The target was structural protein P5 from Bacteroidales, or possibly one domain of it: MAQSRGLRNCNPGNLRLSKDKWQGLRPVQADKEFFQFTEMRWGYRALMRTLQNYRRKHKCHTVADFITRWAPECENNTGAYIRSVCRDMQVPSVYVPDVDDKATLTAMAAAISKVENGVPADRKEVEAGWDLL

The starting binder was a nanobody of 119 residues: EVQLVESGGGLVQPGGSLTLSCAASGFTFSTYYMAWYRQAPGKKRELVAGINPSGTTGYMDSVKGRFTISRDNAKNSVYLQMNSLRAEDTAVYYCAAFKFKSFGLLQYWGQGTLVTVSS

Residues are numbered sequentially along each chain, without an antibody scheme. The site centred on a target loop carrying Pro92, Val94, Tyr95 and Val96, with His61 and a helix bearing Ala103, Thr104 and Ala107 nearby. The nanobody met it with framework residue Leu47 and all its binding loops: Tyr33 in CDR1, Asn52 and Thr56 in CDR2, and Phe100 and Leu105 in CDR3.

Every structure and binding outcome here was computed, with no experimental measurement behind it. Each round mutated the best binder so far, called the reference, and was compared with it.

## Round 1: position 54

The mutation p.Ser54Lys replaced a CDR2 serine that had no lasting contact with the target. It seemed to leave predicted affinity higher, and the variant became the reference. Lys54 lay against the target's Asp98 and formed salt bridges with Asp98 and Asp100. A long, positive side chain probably reached an acidic patch that serine could not.

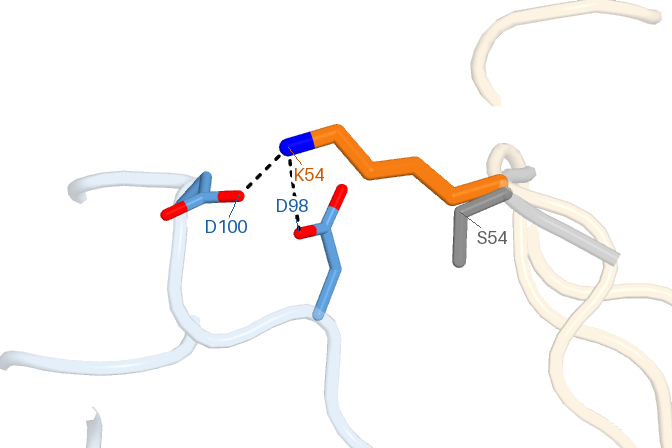
The p.Ser54Lys site, with the old side chain in gray, the new one in orange, and target residues Asp98 and Asp100 in blue. Dashes in these pictures mark polar contacts in a single prediction; the description keeps to bonds found in a majority of the models.

## Round 2: position 58

In CDR2, p.Gly58Phe put a ring where glycine had grazed the target's Thr62, Val94 and Val96. The call was that predicted binding went sharply down. No reliable binding arrangement emerged, perhaps because the ring had no room so close to the target.

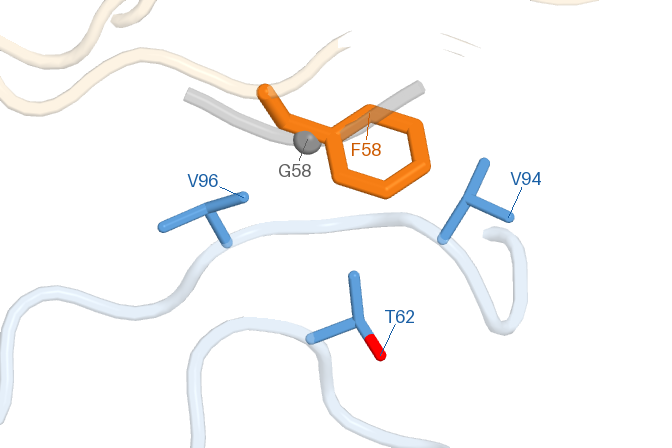
The p.Gly58Phe site beside target residues Thr62, Val94 and Val96.

## Round 3: positions 54, 56 and 103

This round combined p.Lys54Glu and p.Thr56Ile in CDR2 with p.Phe103Tyr in CDR3. Lys54 had paired with the target's aspartates, Thr56 had rested on its Arg55, His61 and Val96, and Phe103 on its Arg123. Together, the mutations yielded a binder predicted to be looser.

Glu54 formed a salt bridge with target Arg55 but sat near the negative Asp98 and Asp100. Ile56 kept threonine's partners, while Tyr103 had no stable contact. Charge repulsion was a plausible cause, though it was not tested alone.

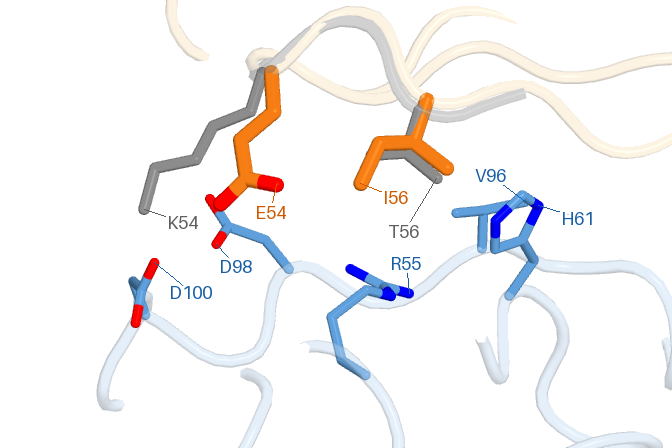
The p.Thr56Ile and p.Lys54Glu sites with target residues Arg55, His61, Val96, Asp98 and Asp100.

## Round 4: positions 52, 54 and 103

Here p.Asn52Ser joined p.Lys54Ser and p.Phe103Tyr. Asn52 had touched the target's Val96 and hydrogen-bonded to its Pro97 backbone, while Lys54 had engaged its aspartates and Phe103 its Arg123. Placed in the reference, the set seemed strongly unfavorable to modelled binding. The complex could not be placed with confidence, so the contacts offered no way to divide the blame.

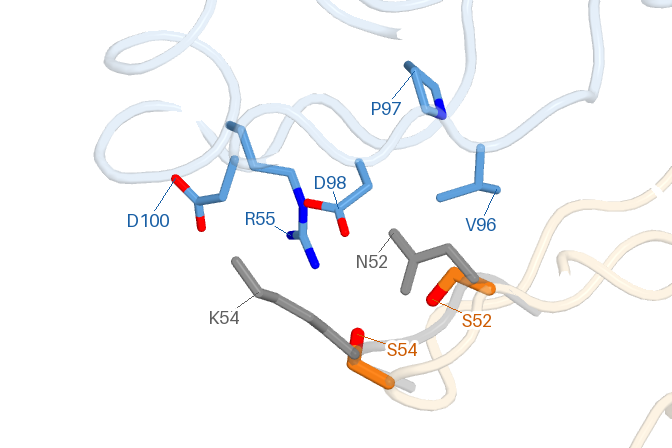
The p.Asn52Ser and p.Lys54Ser sites with target residues Arg55, Val96, Pro97, Asp98 and Asp100.

## Round 5: position 98

In CDR3, p.Phe98Leu trimmed a side chain that had leaned on the target's Tyr95. Relative to the reference, predicted binding improved greatly, and the mutation was carried forward with Lys54. Leu98 still met that tyrosine, and the binder's framework Tyr37 now reached target Pro92. The smaller hydrophobic residue may have let the surfaces settle closer.

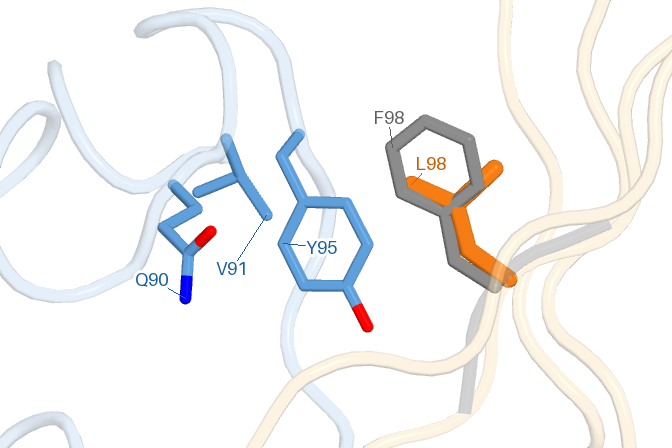
The p.Phe98Leu site with target residues Gln90, Val91 and Tyr95.

## Round 6: position 33

The mutation p.Tyr33Met replaced the CDR1 ring lying against the target's Tyr95 and Val96. It appeared to leave computed affinity lower. Met33 kept those partners, but contacts shifted elsewhere. Despite gains at Lys54 and Leu105, the binder's Tyr37 lost target Pro92, Phe100 lost target Tyr95, and Asn52 lost its hydrogen bond. The rigid ring may have steadied the wider interface.

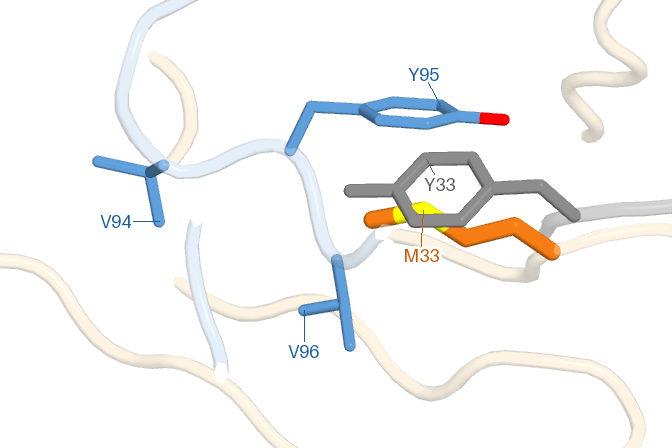
The p.Tyr33Met site with target residues Val94, Tyr95 and Val96.

## Round 7: position 58

With p.Gly58Leu, a branched side chain replaced the glycine that skimmed target Thr62, Val94 and Val96. The prediction put binding far down. As with phenylalanine, no dependable complex emerged, suggesting that bulk was the problem, whether aromatic or not.

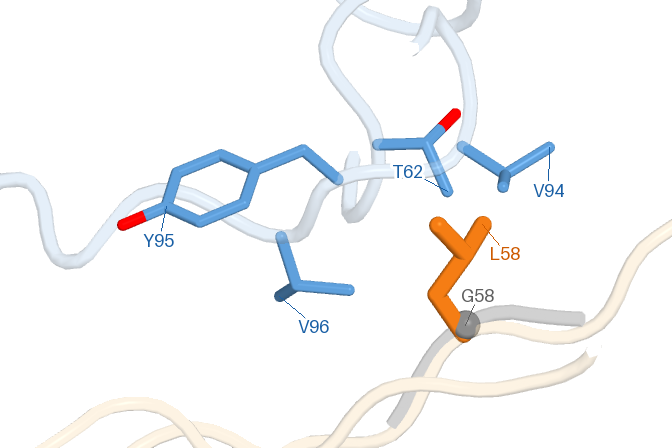
The p.Gly58Leu variant laid onto the earlier design's pose, with target residues Thr62, Val94, Tyr95 and Val96.

## Round 8: positions 33, 57 and 101

Next came p.Tyr33Leu, p.Thr57Met and p.Lys101Ile, one in each CDR. Tyr33 had contacted the target's Tyr95 and Val96, Thr57 had made a backbone hydrogen bond to its His61, and Lys101 had brushed its Ala103. The combination yielded a binder expected to hold more loosely.

All those contacts survived, but binder Tyr37 and Leu105 parted from target Pro92 and Gln90, respectively. A cost for removing the ring would fit round 6, although the other mutations could have contributed.

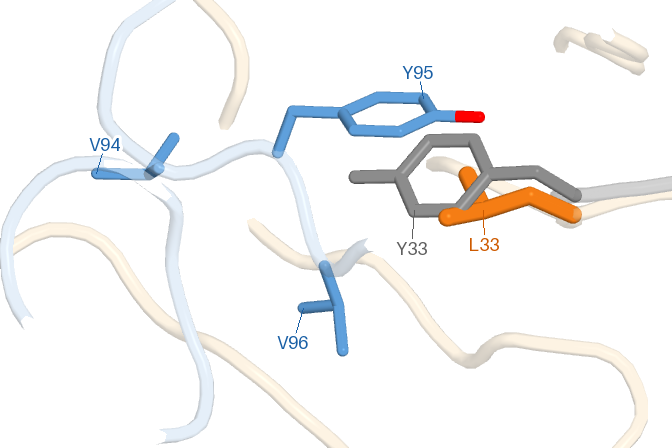
The p.Tyr33Leu site with target residues Val94, Tyr95 and Val96.

## Round 9: position 52

The mutation p.Asn52Gly removed the CDR2 side chain that met target Val96 and bonded to the Pro97 backbone. It seemed highly unfavorable to predicted binding. Gly52 made no persistent contact, binder Tyr37 left target Pro92, and binder Thr56 lost a hydrogen bond to target Arg55. Asparagine probably helped seat the whole loop.

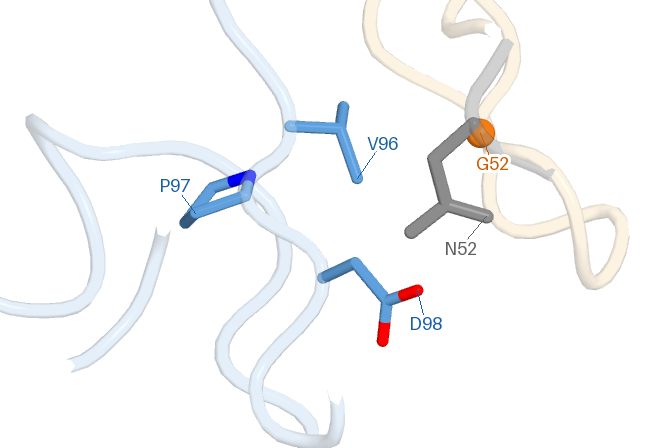
The p.Asn52Gly site with target residues Val96, Pro97 and Asp98.

## Round 10: position 100

In CDR3, p.Phe100Asn replaced a ring nestled among the target's Met89, Val91, Tyr95, Ala103, Thr104 and Ala107. Against the reference, computed binding deteriorated severely. Asn100 hydrogen-bonded to target Tyr95 and Thr104 but packed only against Ala103 and Thr104, and binder Tyr37 lost its contact. The new polar bonds apparently could not repay the cost of underfilling a largely hydrophobic pocket.

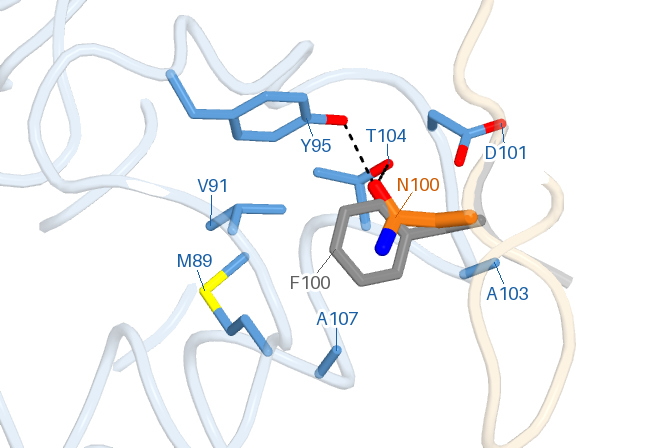
The p.Phe100Asn site with target residues including Met89, Val91, Tyr95, Ala103, Thr104 and Ala107.

## Round 11: position 56

This time p.Thr56Ile came alone, replacing a threonine that hydrogen-bonded to target Arg55 and lay against Arg55, His61 and Val96. It seemed to leave predicted affinity about where it was, and the reference stayed. Ile56 kept the packing without the bond, while binder Phe103 picked up target Ala110. The bond was apparently dispensable, or its loss was offset.

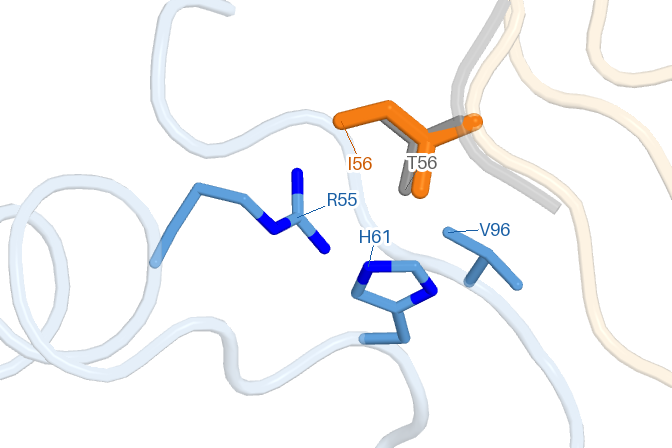
The p.Thr56Ile site with target residues Arg55, His61 and Val96.

## Round 12: positions 52, 54 and 56

The CDR2 mutations p.Asn52Ser, p.Lys54Ser and p.Thr56Ile changed residues that had together engaged the target's Arg55, His61, Val96, Pro97, Asp98 and Asp100. The call was a steep drop in modelled binding.

Ser52 only grazed target Val96, Ser54 lost the salt bridges, and Ile56 kept its packing. Binder Tyr37 and Thr57 also lost contacts. Since p.Thr56Ile alone had been neutral, the serines were the likelier cause.

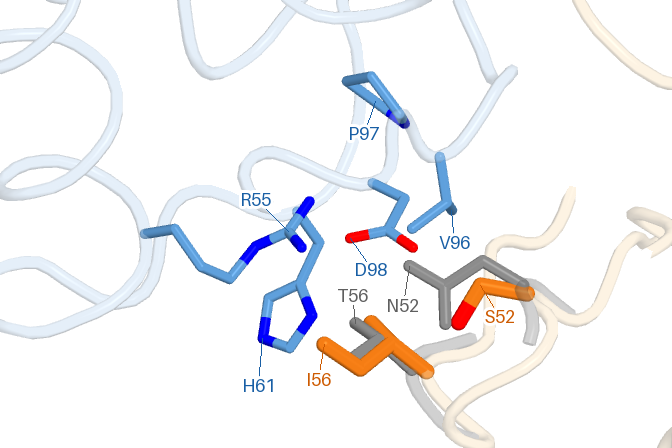
The p.Thr56Ile and p.Asn52Ser sites with target residues Arg55, His61, Val96, Pro97 and Asp98.

## Round 13: position 57

In CDR2, p.Thr57Val changed a residue with a backbone hydrogen bond to target His61. It yielded a binder predicted to be roughly equivalent to the reference, and was not kept. Val57 lightly touched target His61 and Val96, and binder Asn52 lost its bond to target Pro97. Neither hydrogen bond therefore looked essential.

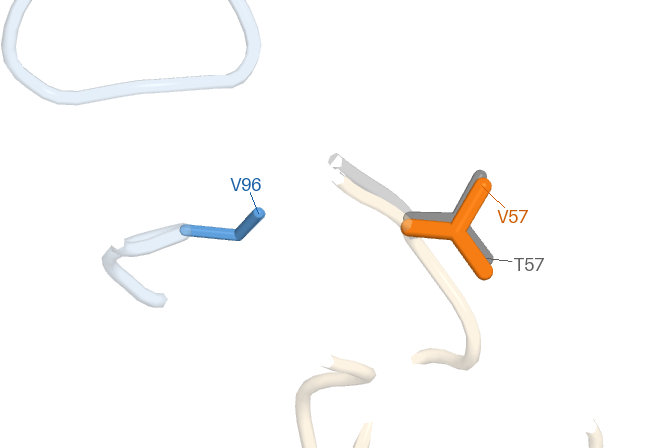
The p.Thr57Val site beside target residue Val96.

## Round 14: position 53

The mutation p.Pro53Trp replaced a CDR2 proline in faint contact with target Asp98. In the reference, it seemed very unfavorable to computed binding. Trp53 pressed against that aspartate, but binder Asn52, Thr56 and Thr57 all lost their hydrogen bonds to the target. Exchanging a rigid proline for a bulky residue probably displaced the loop.

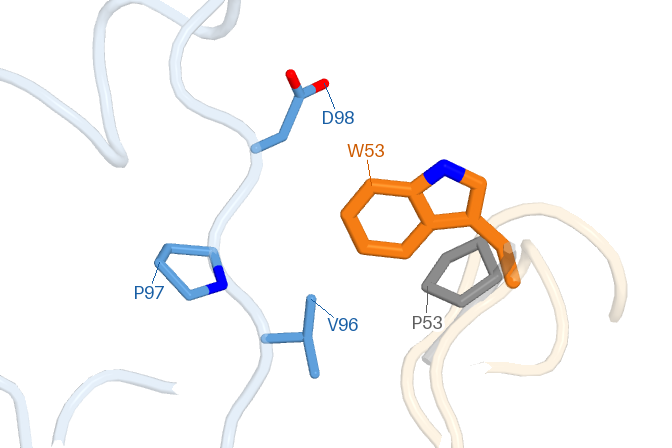
The p.Pro53Trp site, with the old binder laid onto the new pose, beside target residues Val96, Pro97 and Asp98.

## Round 15: position 56

With p.Thr56Asp, an acid replaced the threonine touching target Arg55, His61 and Val96. Relative to the reference, predicted binding deteriorated. Asp56 formed a salt bridge with the arginine but gave up the packing. Given that isoleucine had been tolerated, packing seemed to matter more here than charge pairing.

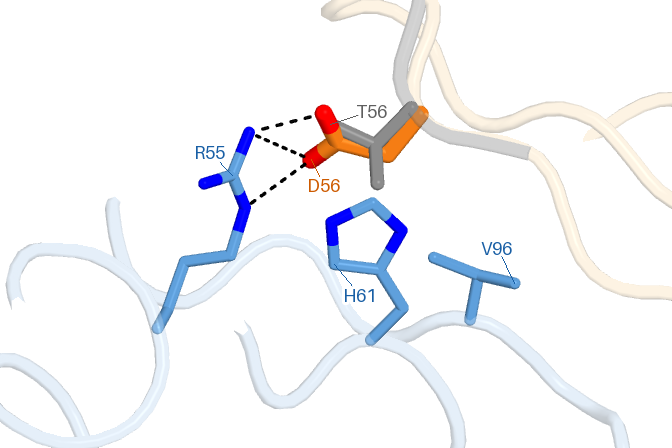
The p.Thr56Asp site with target residues Arg55, His61 and Val96.

## Round 16: positions 59, 101 and 104

This round combined p.Tyr59Phe in CDR2 with p.Lys101Glu and p.Gly104Glu in CDR3. Tyr59 had skimmed target Val94, Lys101 had brushed target Ala103, and Gly104 had no consistent partner. The set appeared to leave predicted affinity higher, and the variant became the reference.

Phe59 and Glu101 remained marginal contacts, while Glu104 formed a salt bridge with target Arg123. Binder Phe103 gained target Ala110 and Val126, and binder Lys54 again lay against target Asp98, though Thr57 lost its backbone bond. The salt bridge may have anchored CDR3, but no variant isolated it.

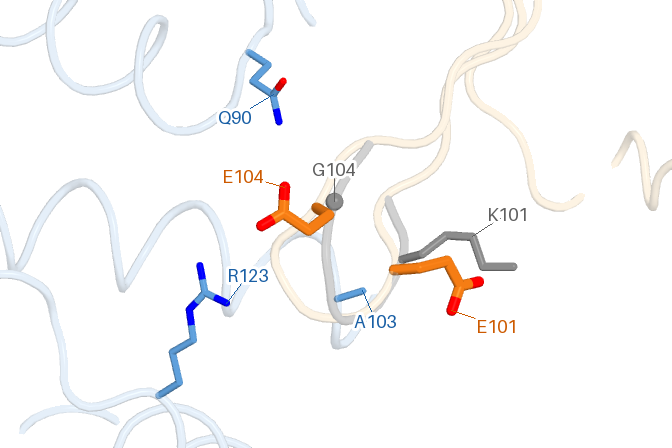
The p.Gly104Glu and p.Lys101Glu sites with target residues Gln90, Ala103 and Arg123.

## What the predictions favored

The best design overall came from round 16: EVQLVESGGGLVQPGGSLTLSCAASGFTFSTYYMAWYRQAPGKKRELVAGINPKGTTGFMDSVKGRFTISRDNAKNSVYLQMNSLRAEDTAVYYCAALKFESFELLQYWGQGTLVTVSS

It carried p.Ser54Lys, p.Tyr59Phe, p.Phe98Leu, p.Lys101Glu and p.Gly104Glu. Its interface was modelled with confidence, and its predicted binding was far better than that of the start.

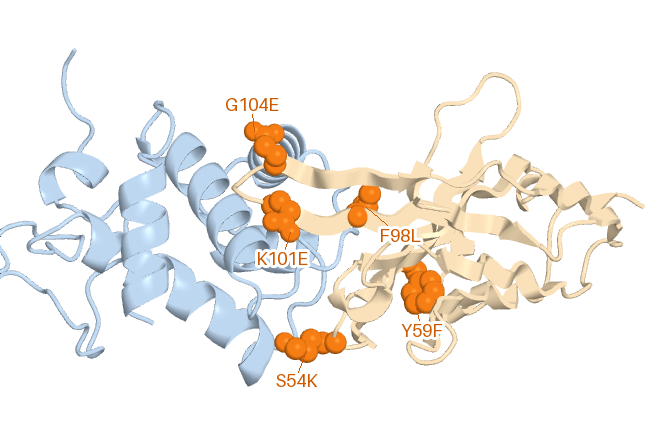
The final complex, with the target in pale blue, the binder in pale orange, and side chains that differ from the start as orange spheres.

The predictions favored a closely fitted hydrophobic centre around the target's Tyr95 and Val96. On the binder, that meant aromatic rings at 33 and 100, leucine over phenylalanine at 98, and framework Tyr37 and Leu47 against target Pro92. CDR2 did best with Asn52, Pro53 and Gly58, and with a branched residue able to pack at 56, either threonine or isoleucine.

Around that centre, they favored complementary charge: Lys54 facing the target's Asp98 and Asp100 and, less certainly, Glu104 facing its Arg123, with binder Phe103 lying against the adjacent helical surface. They argued against bulk at 53 or 58, a smaller residue at 52, probably an acid at 54, and trading packing for polar bonds at 56 or 100.